# Designing a nanobody against a DUF2267 domain

How do you grip a mostly helical surface where small alanines and greasy leucines sit among long, charged side chains? A binder has to cover the nonpolar patches closely without stranding polar groups that would otherwise be in water. That is the problem posed by this site on a DUF2267 domain-containing protein from Actinomycetota.

Target sequence: MNYDEALTKVQRATGVSSREEAQQLALAFLRTLGERLSGGETFDLASQLPLHLAEALPPLGSGEPFGVQEFYRRLAHRTGTDEQTAALHTRALMSLLREAVTGTAYAHVLAQLPQEYADLATGPAARE

Starting nanobody: EVQLVESGGGLVQAGGSLRLSCVASGITDNLDAMAWYRQPPGNERDWVATIVDDLTAYADSVKGRFTVSRDNAKNTLYLQMNSLEPEDTATYYCWDFTRDIWGQGTLVTVSS

The predicted pose of the binder on its target:
Amino acid sequence: MNYDEALTKVQRATGVSSREEAQQLALAFLRTLGERLSGGETFDLASQLPLHLAEALPPLGSGEPFGVQEFYRRLAHRTGTDEQTAALHTRALMSLLREAVTGTAYAHVLAQLPQEYADLATGPAARE
Amino acid sequence: EVQLVESGGGLVQAGGSLRLSCVASGITDNLDAMAWYRQPPGNERDWVATIVDDLTAYADSVKGRFTVSRDNAKNTLYLQMNSLEPEDTATYYCWDFTRDIWGQGTLVTVSS
């Protein structure tokens, strides 16, 4: 998936009004994800993304052990939205990330995330 | 192979209601990440709503009038459209954004 295709899908999935907003959202999402991930997983993930998006991931992830609510708070702050909007954006972008990378890279990302993230990444059928 | 088929479109008077359906066939899992789009005559496709899991978002122009819902037992996504206005006239499409599949569309015409 090239850069233009990725931004088009982000804009379409989230309904943001401009490509610039889609870019800011995608970059903010990847930055927040990179802060949660640790070790070589951020490098492996970055190697499969378009260059301009890959630059949002730090060279090594910070490995900060925050939960999904703090993820939403950071994303909301970085995008100028509320936490409910950030929750929808997170789930939409996780779904798109799954399609953008190989199952190995995505499975490794999920393995680092606590169960509360996994519920958001896998959909509501698993909730009850 | 996965297909999406919209239905429920038609001619309706302003102030009326319609319920659109988007039925998925050939899938092995749920419709977790879906959106509704509409294309007014002579215009580009506009975002209407997104549903991911239990979370929803709506375009400002339809908020409070349209509701997205899902019935996983029937592999069906719904769009309940209330208080329809002539500006809602469009071909409505469902989109599965994880599979990147669009339906063929269903035409809604709101008169007067």

Numbering runs sequentially along each chain rather than following an antibody scheme. However plausible they look, all the structures and binding effects here are computed, not measured.

At the start, the binder's framework and CDR2 meet target residues R12 through G15. CDR2 also lies against the target helix carrying L88 and R91, while CDR3 reaches R12, A13 and the stretch from A92 to E99. Each mutant is made from the best design so far, which I call the reference, and is compared with it. Mutations always refer to the binder.

## 1. A57M

A57M, in CDR2, is predicted to disfavor binding. The alanine rests against target L88, and methionine keeps that contact while reaching T14 and H89. The extra contacts don't explain the loss, though a flexible, nonpolar side chain may be a poor match for these partly polar surroundings. A57 stays.

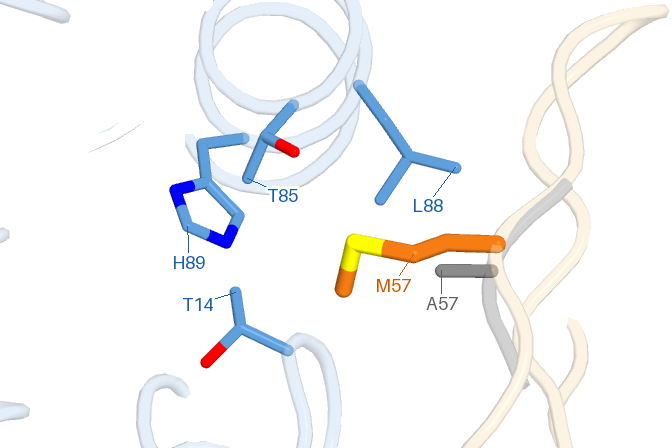
A57M near target T14, T85, L88 and H89, with the old side chain gray, the new one orange and target residues blue. Here and below, any dashes link polar atoms that lie close in one sampled model; some don't hold up in repeat predictions, and the text doesn't count them.

## 2. F97L

Binding-wise, the CDR3 mutant F97L is predicted to be about unchanged. Phenylalanine sits against target A13, A92 and L96, and leucine covers the same residues plus S95. This patch seems to accept a nonpolar side chain without needing an aromatic ring. With no clear gain, F97 stays.

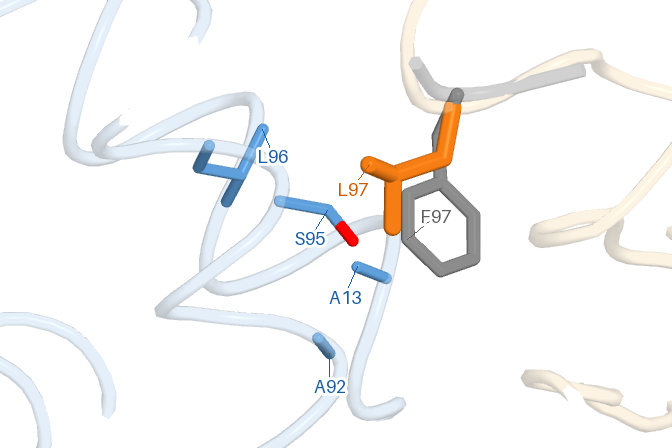
F97L beside target A13, A92, S95 and L96.

## 3. D100G

If D100G is tested, it should come out far behind the reference. This CDR3 aspartate only grazes target K9, yet the glycine mutant has no reliably modelled binding position. So faint a contact hardly explains the drop. Perhaps the negative charge helps near a basic part of the target, or glycine loosens the loop. D100 is kept.

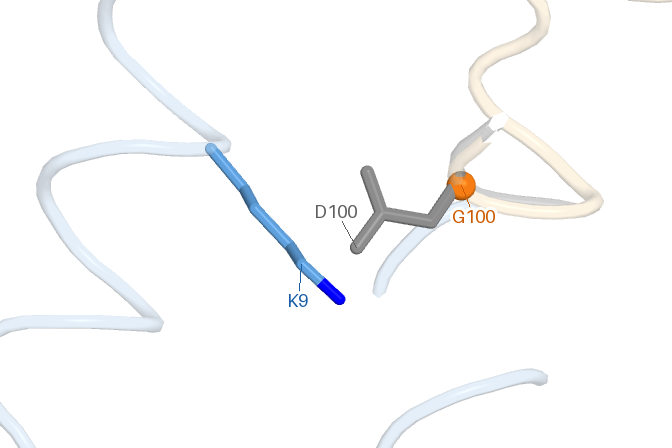
D100G near target K9, with the mutant laid onto the reference's pose.

## 4. T28I and D32Y

With T28I and D32Y together in CDR1, predicted affinity increases. Position 28 makes no lasting target contact as either residue. D32 only brushes target G123 and P124, whereas tyrosine lies against T122, G123 and P124.

A broad ring suits a loop of exposed backbone and proline, so D32Y is the likelier contributor, but neither mutation is tested alone. Both go into the new reference.

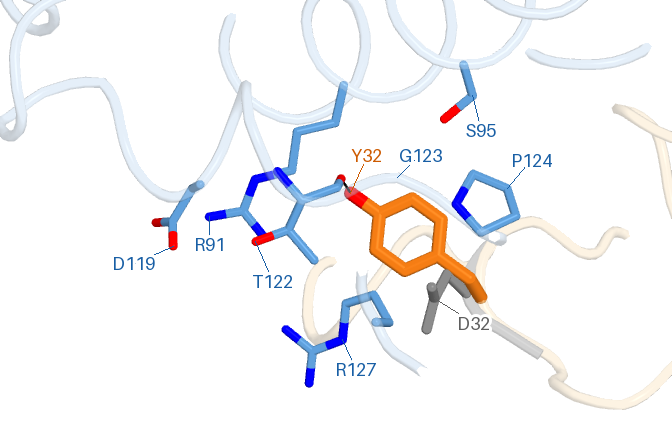
D32Y by the target's T122, G123 and P124, with R91, S95, D119 and R127 also drawn.

## 5. F97Y

The F97Y mutant is predicted to associate far less readily than the reference. The nanobody adopts a different pose, with residue 97 leaving target A13, A92 and L96 for A107 and P124. Tyrosine adds only a hydroxyl, but burying one without a partner is costly. Since leucine is tolerated, I infer that this spot needs a nonpolar side chain that fits. F97 remains.

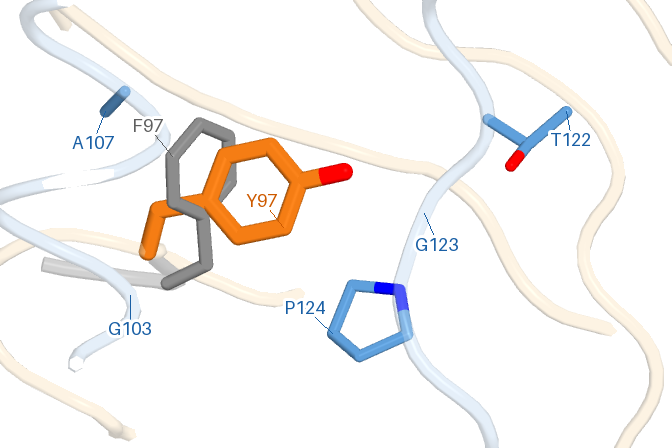
F97Y with target G103, A107, T122, G123 and P124, the old binder laid onto the new pose.

## 6. V52L

V52L, in CDR2, strongly disfavors binding in the prediction. Valine nestles against target R91 and A92, while the leucine mutant finds no convincing placement. Both residues are hydrophobic, so shape is the likely issue: leucine reaches farther and may keep the binder from seating against the helix. The reference keeps V52.

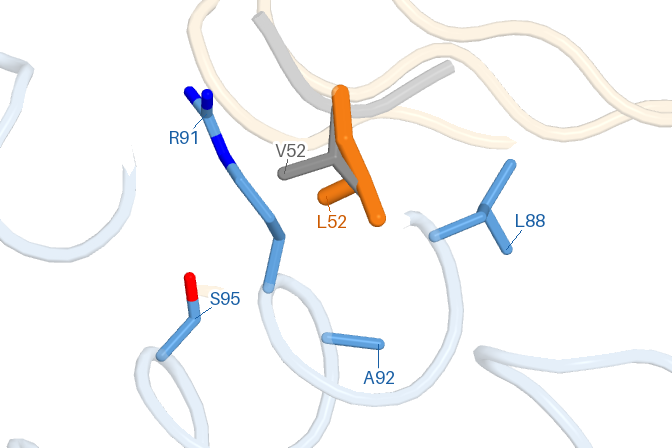
V52L next to target L88, R91, A92 and S95.

## 7. T50V

Binding-wise, the CDR2 mutant T50V is predicted to be severely impaired. Threonine hydrogen-bonds to the backbone of target A13, and with valine the complex cannot be modelled with confidence. The two side chains are nearly the same shape, with a methyl replacing the hydroxyl. That points to the hydrogen bond as an anchor, and T50 is retained.

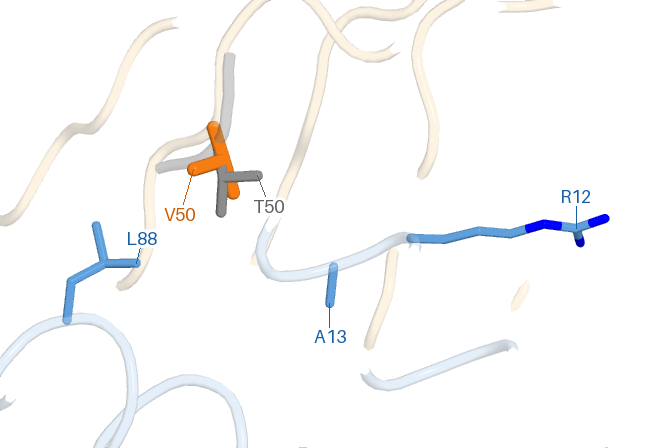
T50V near target R12, A13 and L88, with the mutant superposed on the reference's pose.

## 8. N30L

If N30L is tested, it should finish about level with the reference. The CDR1 asparagine touches target P124, but leucine has no stable contact. Elsewhere, binder D100 loses its contact with target K9, and binder R99 comes near the like-charged target R127. These changes sound unfavorable but apparently matter little overall. N30 stays.

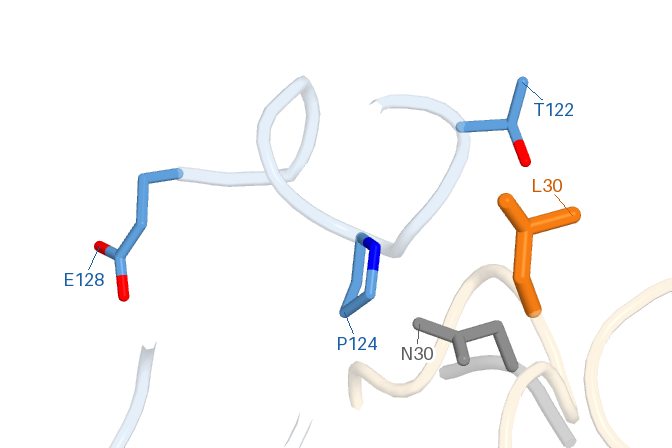
N30L with target T122, P124 and E128.

## 9. L55M

Predicted affinity decreases with L55M in CDR2. Leucine and methionine both lie against target A87, L88 and R91, so the contacts alone don't account for it. Branched leucine may fit this surface more snugly, with less flexibility to give up on binding. The mutation is dropped.

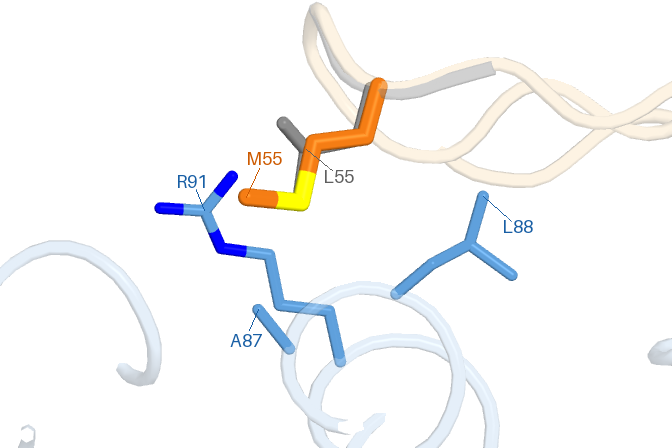
L55M against target A87, L88 and R91.

## 10. A33L

The CDR1 mutant A33L is expected to associate more readily than the reference. Alanine scarcely reaches target S95, while leucine extends to A13 and A92. Those small target residues plausibly leave a hollow for a larger nonpolar group to fill.

The neighbors adjust too. Binder Y32 gains hydrogen bonds to target S95 and the R91 backbone, and binder T50 meets L88. Binder V52, A57 and T98 lose their packing against A92, L88 and S95, respectively. A33L is carried forward.

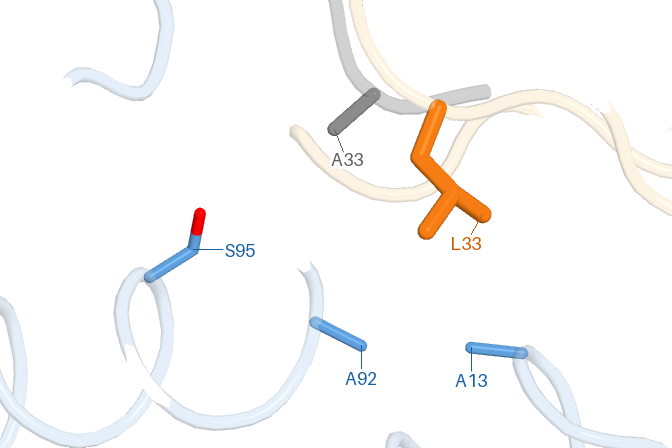
A33L among target A13, A92 and S95.

## 11. N30L with L33 in place

On the updated reference, N30L has a roughly neutral influence on predicted binding. Asparagine now only skims target P124, and leucine again makes no persistent contact. The same result in both backgrounds suggests a peripheral position. N30 is left as it is.

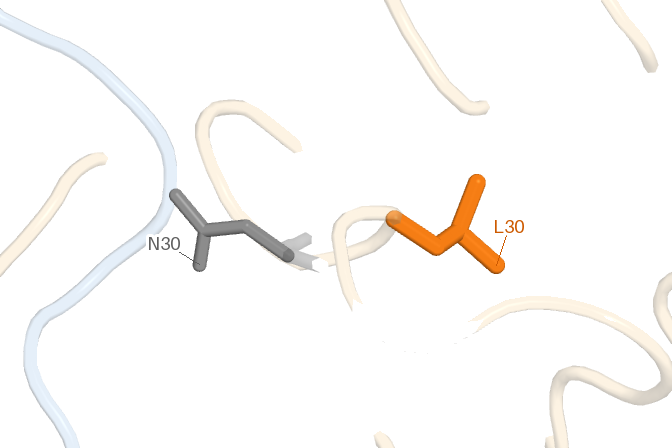
N30L with the old binder laid onto the new pose and no target residue close enough to draw.

## 12. W95G

Binding-wise, the CDR3 mutant W95G is predicted to be impaired. Tryptophan covers target R12 and A13, and glycine has no side chain to do so. Binder Y32 also loses its hydrogen bonds to R91 and S95, and the backbone of binder F97 loses one to K9.

Binder Y32, L33 and A57 pick up packing against S95, L96 and L88, respectively, but this apparently doesn't compensate. The large ring probably both buries target surface and supports its neighbors, and it is kept.

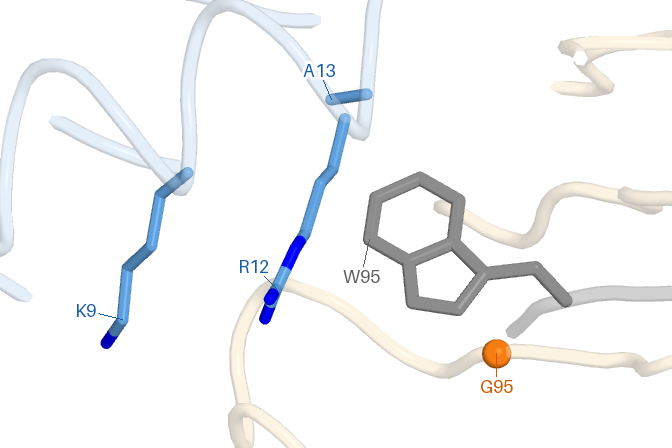
W95G beside target K9, R12 and A13.

## 13. A57Q

If A57Q is tested, it should come out ahead of the reference. Alanine by now has only marginal contact with target L88. Glutamine lies along T85 and L88 and hydrogen-bonds to T85. Binder T50 gains packing against A13, and F97 against E99, while Y32 gives up its hydrogen bonds to R91 and S95, and T98 leaves P124.

Methionine has similar reach but fared worse, so the polar tip may be what counts, although the backgrounds differ. A57Q joins the reference.

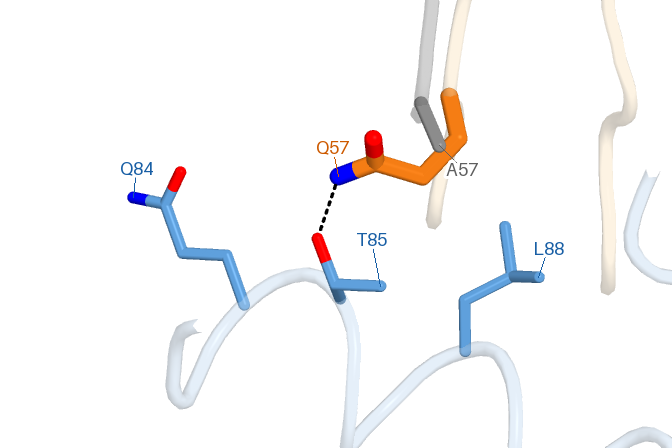
A57Q near target Q84, T85 and L88.

## 14. D53G

Predicted affinity is roughly maintained with D53G in CDR2. Aspartate forms a salt bridge with target R91, which glycine hardly reaches. The backbone of binder V52 gains a hydrogen bond to R91, and binder T50 loses contact with L88. The new bond may offset the loss, or the salt bridge may be worth little in competition with water. D53 stays.

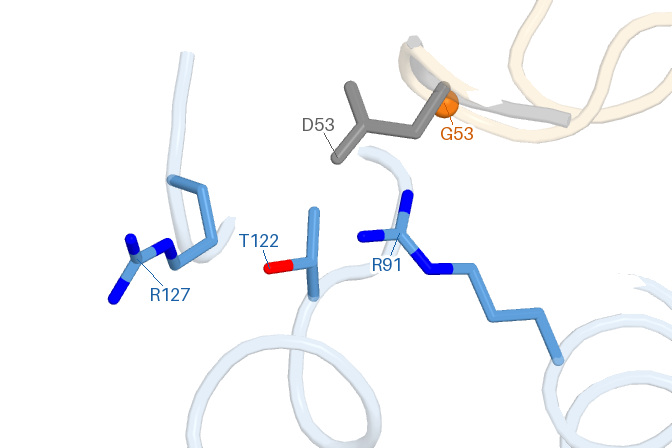
D53G with target R91, T122 and R127.

## 15. V52F

The V52F mutant is predicted to associate much less readily than the reference. Valine now contacts target L88 and R91, but phenylalanine keeps only R91 despite its size. Taken with V52L, this suggests a tight space suited to a short, branched side chain. V52 is retained.

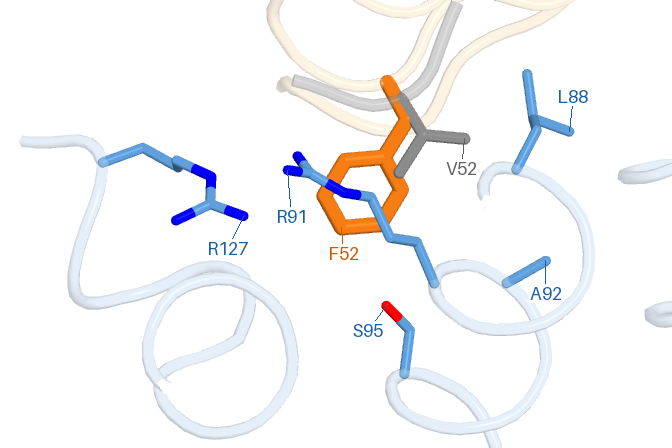
V52F near target L88, R91, A92, S95 and R127.

## 16. Y32S and W95E

Together, Y32S in CDR1 and W95E in CDR3 strongly disfavor predicted binding. In the reference, Y32 lies on target T122 and G123 and hydrogen-bonds to the T122 backbone, while W95 covers K9, R12 and A13. The double mutant has no dependable pose.

Glutamate might seem a good partner for lysine and arginine, but the pair of mutations removes a great deal of aromatic surface. Their separate effects can't be untangled, and neither is kept.

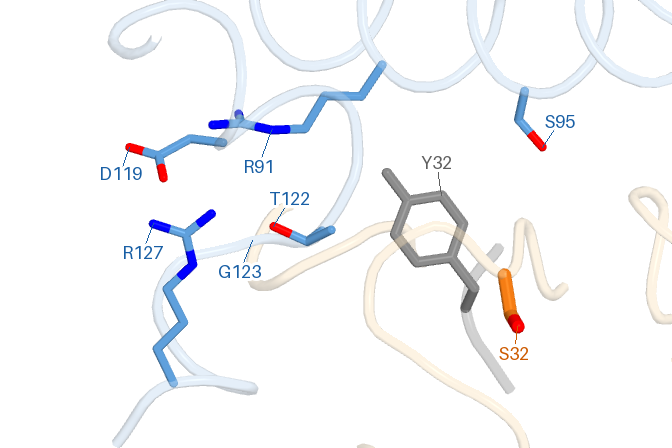
Y32S with target R91, S95, D119, T122, G123 and R127.

## What this target wants

The best design carries T28I, D32Y, A33L and A57Q. It is predicted to bind far better than the starting nanobody, with a confidently modelled interface.

Final sequence: EVQLVESGGGLVQAGGSLRLSCVASGIIDNLYLMAWYRQPPGNERDWVATIVDDLTQYADSVKGRFTVSRDNAKNTLYLQMNSLEPEDTATYYCWDFTRDIWGQGTLVTVSS

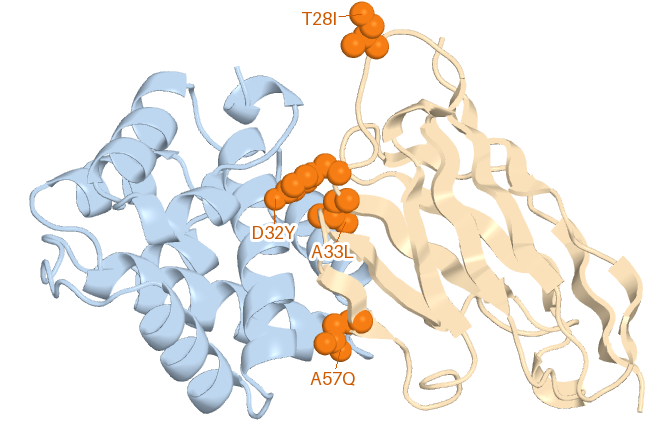
The whole final complex, with the target pale blue, the binder pale orange and side chains that differ from the start as orange spheres.

The predictions favor a close-fitting nonpolar center around target A13, L88, A92 and L96. On the binder, that means leucine at 33 and 55, compact valine at 52, and phenylalanine or leucine at 97. W95 supplies a broad surface against target K9, R12 and A13. Y32 covers the T122 loop, though its benefit is only seen alongside T28I. Framework Y37, W47 and W102 also contact the R12 to G15 stretch, but are untested.

Polar groups are favored where they have a partner: binder T50 with the target's A13 backbone, and Q57 with T85. D100, which ends up in a salt bridge with target R12, also looks worth keeping. Position 30 and the salt bridge from D53 appear more negotiable.

The models argue against extra bulk at 52, tyrosine at 97, methionine at 55 or 57, losing the hydroxyl at 50, and glycine at 95 or 100.